Designing a minibinder against the toxin RelE

The target is the addiction module toxin RelE from Chitinophagaceae.

Target sequence, which may be one domain of the protein: MSYEIVLQSEAIWDLQEAFDWYENRKKGLGFEFIEELESGYLKISEHPLRYPPINTQFRRIRINRFPYLVVYEVEGNSVIINSVRHVKRKPKY

Starting binder sequence: MEELIRQVRESFEEIAGKDVDISQVYLYAKNVVERAKRQGYSPEQVQQALDQVVREFSGTEDPIVKLNLKNYAGAMDSLIEKYRNQ

The two are predicted to dock like this:
């Protein structure tokens, strides 16, 4: 059984910002970033508790090839994506 | 060709007026291109179908549909180019 992926508003913005940044650097690179993000989503939708917690509420997974982290929590049958952030960015959680 | 246009239109219509993120838009575009590929359509035929669907929605005044169309067309363009180079 896989969990539903749901993005919070902040994560939607984070994702669009990252996508636009990469796409502006090279046509198609933003979509390569999305491909790797989708791979990460698949992993956490199938095994949401496999990845290290950062506190009692949140967990994170690193995106392949790109220096980005997905911060998420599990709620019922859903994985709630709280942020998609560059590894060098200061945490806001 | 009429069937491919219908498939692309239906794919975009699933998200057109919805509050979706770019990864969801990409997923819909990817699924329709992979389906078209399995059905034997060429990259040029998929491009023609995309062009027709873009034309059908180009007059929209809805800012959500405008954004989603832009993102969908960009995703489709990227996927068609990858298909062309295989």

Nothing here comes from experiment: the structures and the effects on binding are all computational predictions.

1. The swap Y26F, in helix 2 of the binder, is predicted to be harmful relative to the starting design, which is the first baseline. Binder Tyr26 lies against target Phe31, Ile34 and Glu35 and forms a hydrogen bond with Glu35. Phenylalanine keeps the ring but lacks the hydroxyl, and the variant cannot be placed on the target with confidence. Its contacts are therefore unknown, although the result suggests that the hydroxyl helps seat the helix. Tyr26 stays.

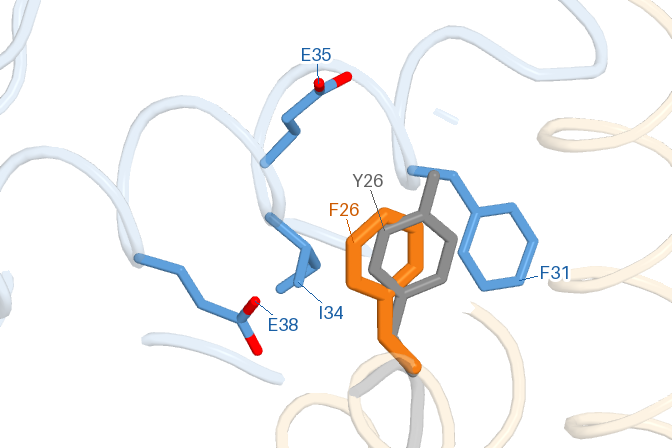
The Y26F swap beside target Phe31, Ile34, Glu35 and Glu38, with the old side chain in gray, the new one in orange and the target's residues in blue. These views use one predicted model apiece and draw its polar contacts as dashes; the text counts only contacts that most of the models share.

2. With S23F, also in helix 2, predicted affinity is higher. The small serine only grazes target Leu15, Ile34, Leu37, Glu38 and Tyr41, whereas phenylalanine settles against Leu15, Ile34, Glu38 and Tyr41. The ring probably helps by covering a largely nonpolar patch. Nearby binder residues adjust: Tyr26 gains a hydrogen bond to target Glu38, Lys30 leans on that same glutamate, Ile22 trades target Leu15 for Gln16, and Asp21 lets go of target Leu7 and Leu15. S23F joins the baseline.

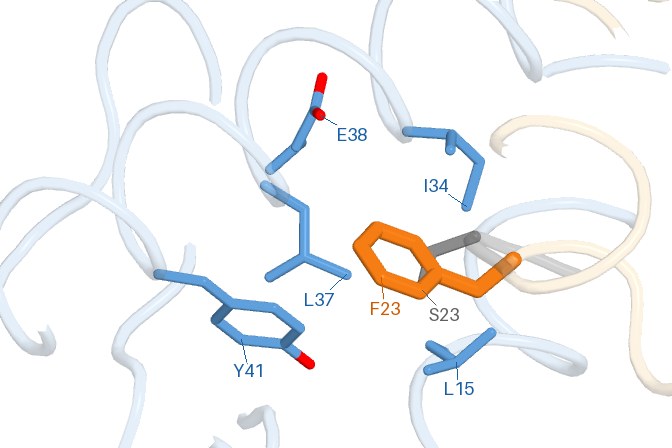
The S23F swap with target Leu15, Ile34, Leu37, Glu38 and Tyr41.

3. L27N, a turn farther along helix 2, lowers predicted affinity. Both leucine and asparagine make only glancing contact with target Glu38, so the direct contacts explain little. Binder Tyr26, however, loses its hydrogen bond to Glu38. Asparagine is less suited to a helix than leucine and may unsettle the positioning of its neighbors. The baseline keeps Leu27.

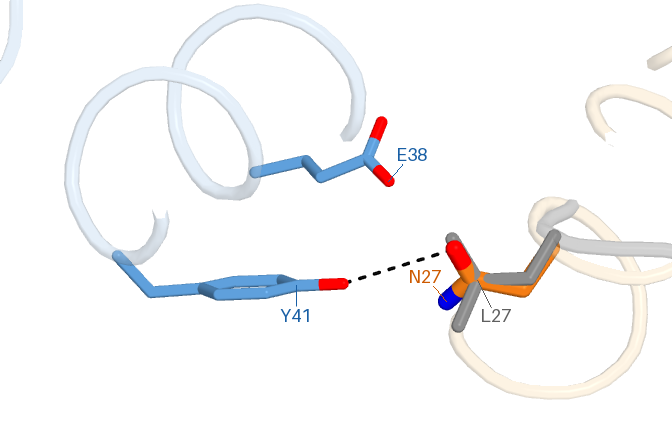
The L27N swap near target Glu38 and Tyr41.

4. The swap F23N is predicted to be very harmful. Where phenylalanine spans target Leu15, Ile34, Glu38 and Tyr41, asparagine rests on Leu15 alone. Binder Tyr26 also loses its hydrogen bond to target Glu38, and both Tyr26 and Lys30 lose their packing against it. A short, polar amide seems unable either to cover the patch or to support the contacts around it. Phe23 is retained.

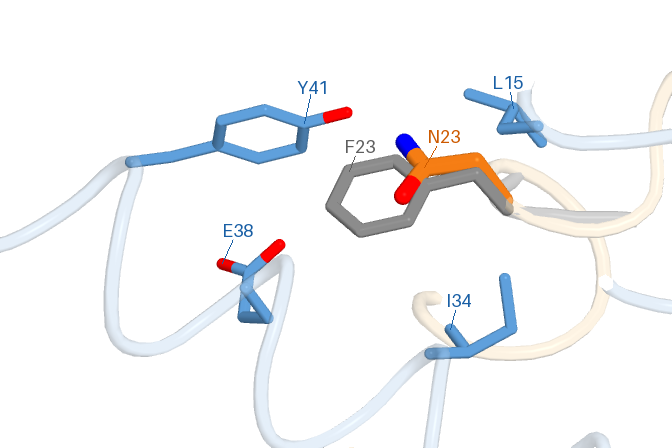
The F23N swap with target Leu15, Ile34, Glu38 and Tyr41.

5. D21N, in the binder loop leading into helix 2, is predicted to be helpful. Aspartate and asparagine are nearly the same size and both sit against target Ile12, so the contacts do not account for the gain. One possibility is that a neutral amide is easier than a charged carboxylate to place beside a nonpolar residue, particularly on a target face rich in glutamate. Asn21 is carried forward with Phe23.

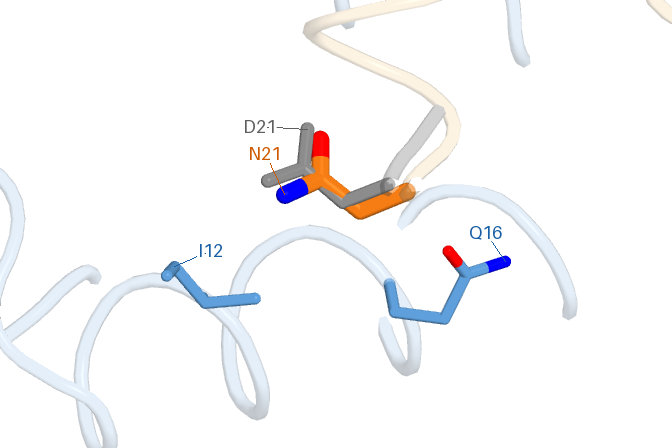
The D21N swap beside target Ile12 and Gln16.

6. Predicted affinity is far lower with I22W, at the start of helix 2. Binder Ile22 nestles against target Gln16, Phe19 and Phe31 and makes a backbone hydrogen bond with Gln16. The tryptophan variant yields no reliable bound arrangement, so its contacts cannot be read. The likely cause is that the broad indole ring is too large for a space that isoleucine already fits. The baseline is unchanged.

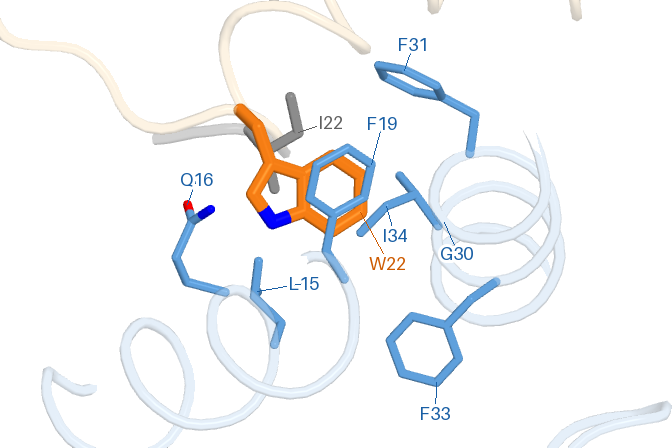
The I22W variant laid onto the baseline's pose, with target Leu15, Gln16, Phe19, Gly30, Phe31, Phe33 and Ile34.

7. This trial combines F23R and L27R in helix 2, and the pair is predicted to be harmful. Arg23 keeps the phenylalanine's contacts with target Leu15, Glu38 and Tyr41 and reaches Leu7, but gives up Ile34. It forms a salt bridge with Glu38, as does Arg27, where leucine had simply rested against that residue. Meanwhile binder Lys30 loses both its packing and its salt bridge with Glu38. The arginines may be competing for a charge that already had a partner, at the cost of nonpolar coverage. Neither swap can be blamed separately, and neither is kept.

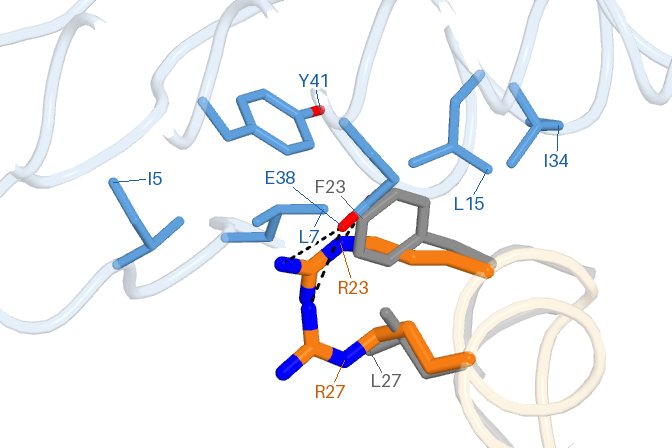
The F23R and L27R swaps with target Ile5, Leu7, Leu15, Ile34, Glu38 and Tyr41.

8. Back in the loop, N21Y gives lower predicted affinity. Asparagine contacts only target Ile12, while tyrosine extends across Leu7, Ile12 and Leu15. The wider contact does not explain the loss; perhaps accommodating the ring strains the loop. Touching more of the target is not necessarily an improvement, and Asn21 remains.

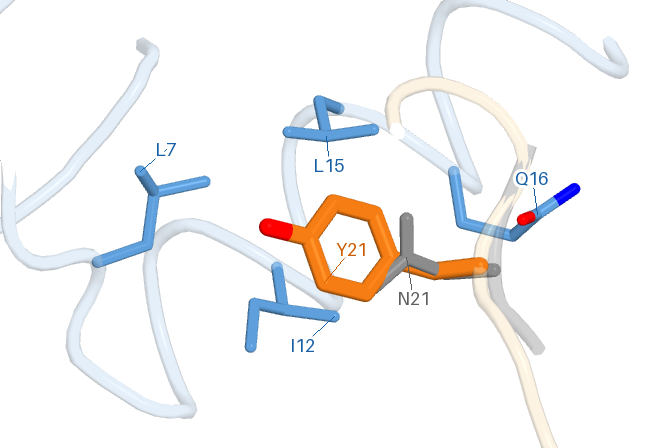
The N21Y swap with target Leu7, Ile12, Leu15 and Gln16.

9. N71E, in helix 4 of the binder, is predicted to be harmful. Asparagine and glutamate both merely brush target Phe31, leaving no change in contacts to account for the result. An added negative charge may be unwelcome opposite a target helix that carries Glu32, Glu35 and Glu38. The baseline keeps Asn71.

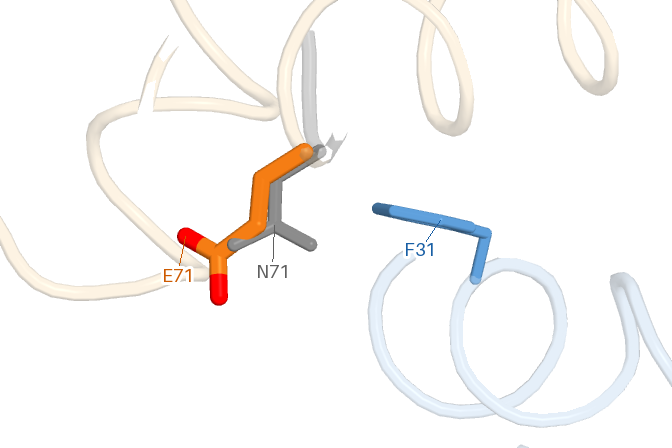
The N71E swap near target Phe31.

10. Made together, L27M in helix 2 and L67K in helix 4 give higher predicted affinity. Methionine lies against target Glu38 just as leucine does, and position 67 has no persistent contact with the target before or after. The contacts thus leave the gain unexplained. Flexible methionine might fit the edge of the interface better, or lysine might complement the acidic target from a distance, but this trial cannot separate the two. Both swaps enter the baseline.

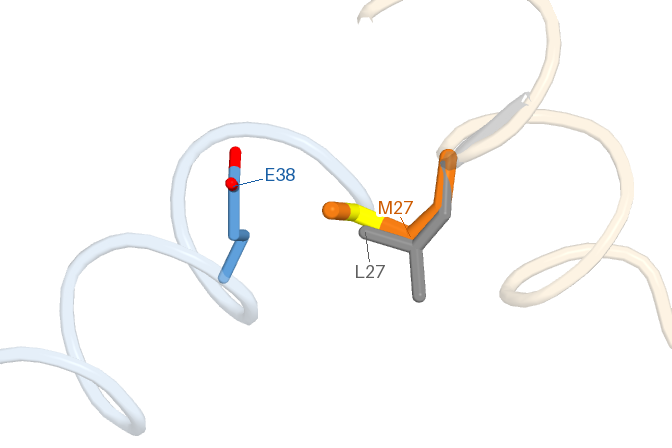
The L27M swap beside target Glu38.

11. The helix 4 swap S78F is predicted to be helpful. Serine contacts only target Phe31, whereas phenylalanine reaches Phe31, Glu32 and Glu35. Although glutamate ends in a charge, the methylene groups of its side chain offer a surface on which a ring can rest. The gain plausibly comes from covering these along with the target's own aromatic ring. Phe78 is carried forward.

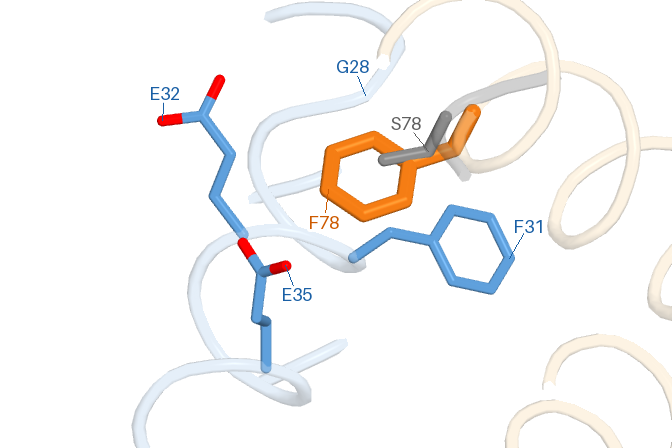
The S78F swap with target Gly28, Phe31, Glu32 and Glu35.

12. A75L, a turn earlier in helix 4, makes predicted affinity far lower. Alanine and leucine both sit against target Phe31, but with leucine present binder Ile22 loses its own contact with that ring. Binder Tyr26 gains packing against target Glu38, evidently without making up the difference. The larger side chain probably acts as a wedge where the two proteins need to approach closely. Ala75 stays.

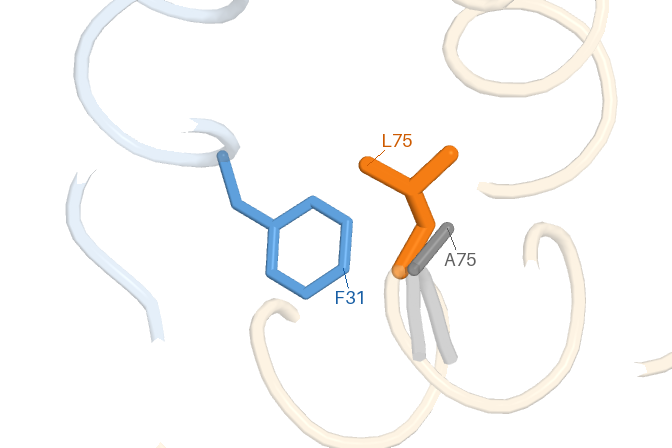
The A75L swap beside target Phe31.

13. K82R, toward the end of helix 4, is predicted to be harmless, with affinity about unchanged. Lysine lies along target Glu35 and forms a salt bridge with it. Arginine preserves the bridge, but loses the packing and comes close to the like charge of target Arg65. Either positive side chain appears able to pair with Glu35. With no advantage from the swap, the baseline keeps Lys82.

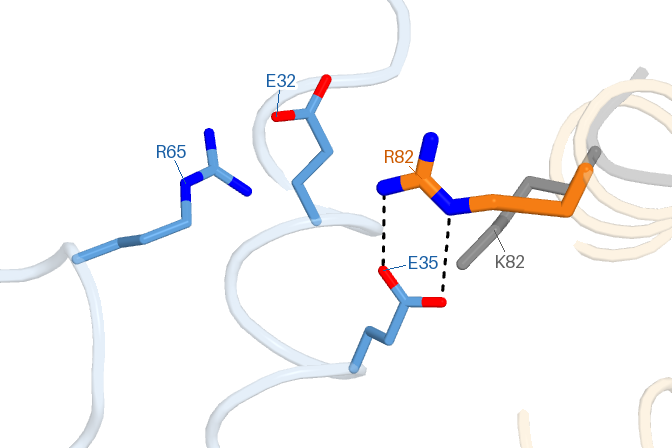
The K82R swap with target Glu32, Glu35 and Arg65.

14. With F78I, predicted affinity is lower. Isoleucine holds on to target Phe31 and picks up Gly28, but loses the ring's contacts with Glu32 and Glu35. Across the interface, binder Tyr26 exchanges its hydrogen bond to target Glu38 for simple packing. Nonpolar character alone seems insufficient at position 78, since a short, branched side chain covers a different area from a flat ring. Phe78 is retained.

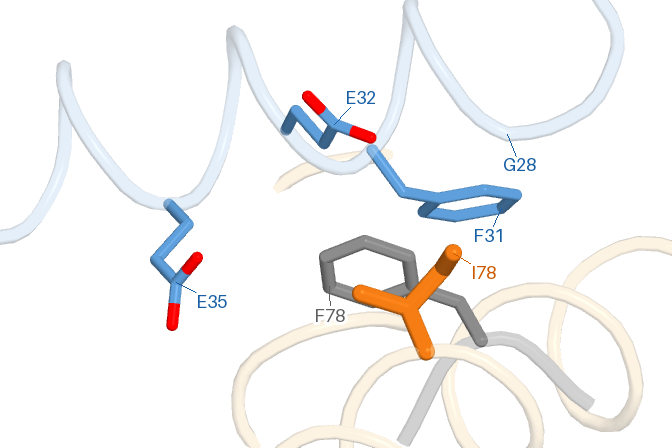
The F78I swap with target Gly28, Phe31, Glu32 and Glu35.

15. At the same position, F78M is predicted to be harmful. Methionine reaches target Phe31 and Glu32 but misses Glu35. Binder Tyr26 gains packing against target Glu38, this time without losing its hydrogen bond. Serine, isoleucine and methionine all lack the contact with Glu35, which suggests that phenylalanine's advantage lies in spanning the target helix from Phe31 to Glu35. The baseline stands.

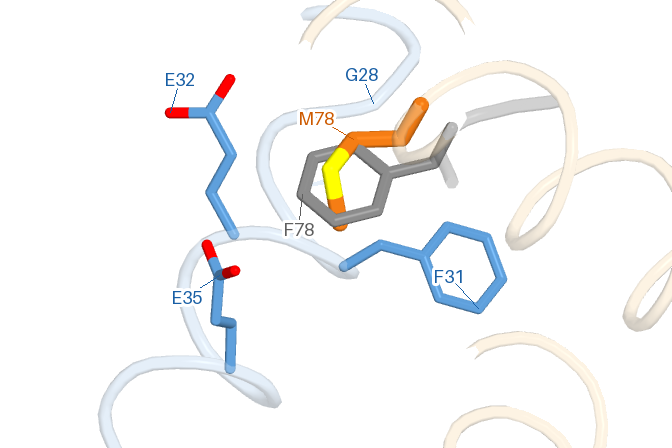
The F78M swap with target Gly28, Phe31, Glu32 and Glu35.

16. The swap K30Y, in helix 2, is predicted to be very harmful. Lysine rests against target Glu38 and pairs with its charge, while tyrosine finds no lasting contact with the target. The hydrogen bond from binder Tyr26 to Glu38 disappears as well. The size of the loss suggests that Lys30 both supplies an important salt bridge and helps hold the glutamate where Tyr26 can reach it. Lys30 stays.

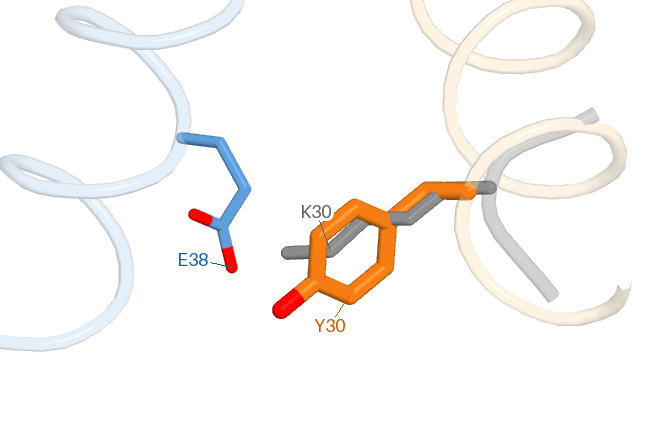
The K30Y swap near target Glu38.

17. F23K lowers predicted affinity. Lysine keeps contact with target Leu15, Glu38 and Tyr41 and adds a salt bridge to Glu38, but loses Ile34. Binder Tyr26 shifts its hydrogen bond from target Glu38 to Glu35, and binder Met27 and Lys30 no longer pack against Glu38. A new salt bridge between binder Asp77 and target Lys27 does not rescue the variant. As with asparagine and arginine at position 23, losing Ile34 and disturbing the contacts around Glu38 is the likely cost. Phe23 remains.

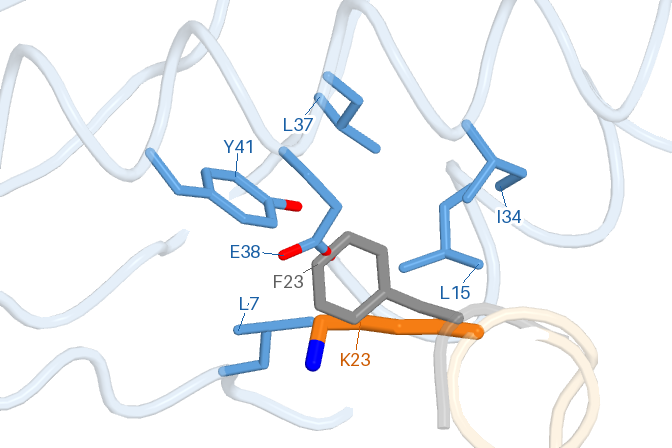
The F23K swap with target Leu7, Leu15, Ile34, Leu37, Glu38 and Tyr41.

18. In helix 4, A75S is predicted to be harmful. Serine contacts target Phe31 as alanine does, but binder Ile22 loses target Ile34, and binder Tyr26 loses its hydrogen bond to target Glu38. A hydroxyl is probably a poor match for this close, nonpolar contact, although it costs less than the bulk of leucine. The baseline keeps Ala75.

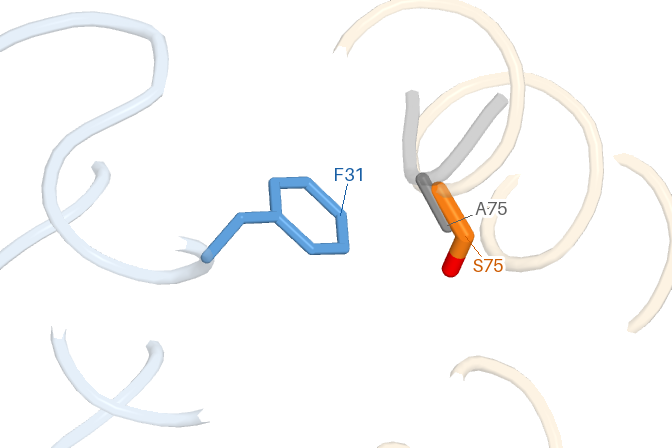
The A75S swap beside target Phe31.

19. F23Y leaves predicted affinity about the same. Tyrosine covers target Leu15, Ile34, Glu38 and Tyr41 just as phenylalanine does, and binder Tyr26 gains packing against Glu38. The aromatic ring appears to be what matters here, with the hydroxyl tolerated but bringing no clear benefit. Phe23 is kept.

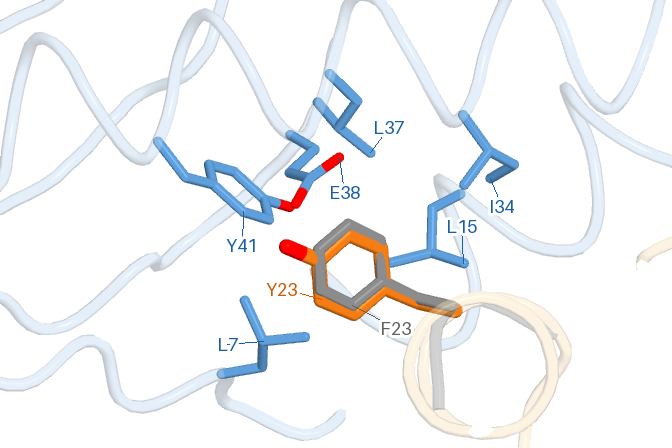
The F23Y swap with target Leu7, Leu15, Ile34, Leu37, Glu38 and Tyr41.

The best design is the baseline reached in trial 11, carrying D21N, S23F, L27M, L67K and S78F. Its predicted affinity is far higher than that of the starting design, and its interface is modelled with confidence.

Final binder sequence: MEELIRQVRESFEEIAGKDVNIFQVYMYAKNVVERAKRQGYSPEQVQQALDQVVREFSGTEDPIVKKNLKNYAGAMDFLIEKYRNQ

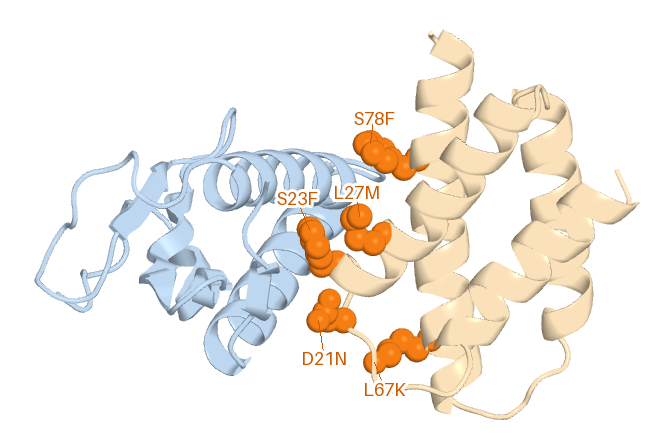
The whole final complex, with the target in pale blue, the binder in pale orange and the side chains that differ from the start as orange spheres.

Against this target, the predictions favor a binder that covers the nonpolar surface with well-fitted side chains and pairs with the glutamates alongside it. Binder position 23 calls for an aromatic ring, phenylalanine or tyrosine, over target Leu15, Ile34 and Tyr41. Position 78 does best with phenylalanine across target Phe31, Glu32 and Glu35. Elsewhere around target Phe31, modest size is preferred: isoleucine at position 22, which also meets target Gln16, Phe19 and Ile34, and alanine at position 75. In the loop, a compact, neutral asparagine at position 21 suits target Ile12.

Among the polar contacts, the predictions favor binder Tyr26 with its hydroxyl and Lys30 with its charge, both directed at target Glu38, and lysine or arginine at position 82 opposite target Glu35. Binder Met27 and Lys67 are supported only as a pair. The changes most to be avoided are added bulk at positions 22 and 75, a short polar residue at 23, and an aromatic in place of Lys30. The predictions also disfavor trading the ring at 23 for a positive charge or the ring at 78 for an aliphatic chain, as well as tyrosine at 21, asparagine at 27, glutamate at 71 and serine at 75.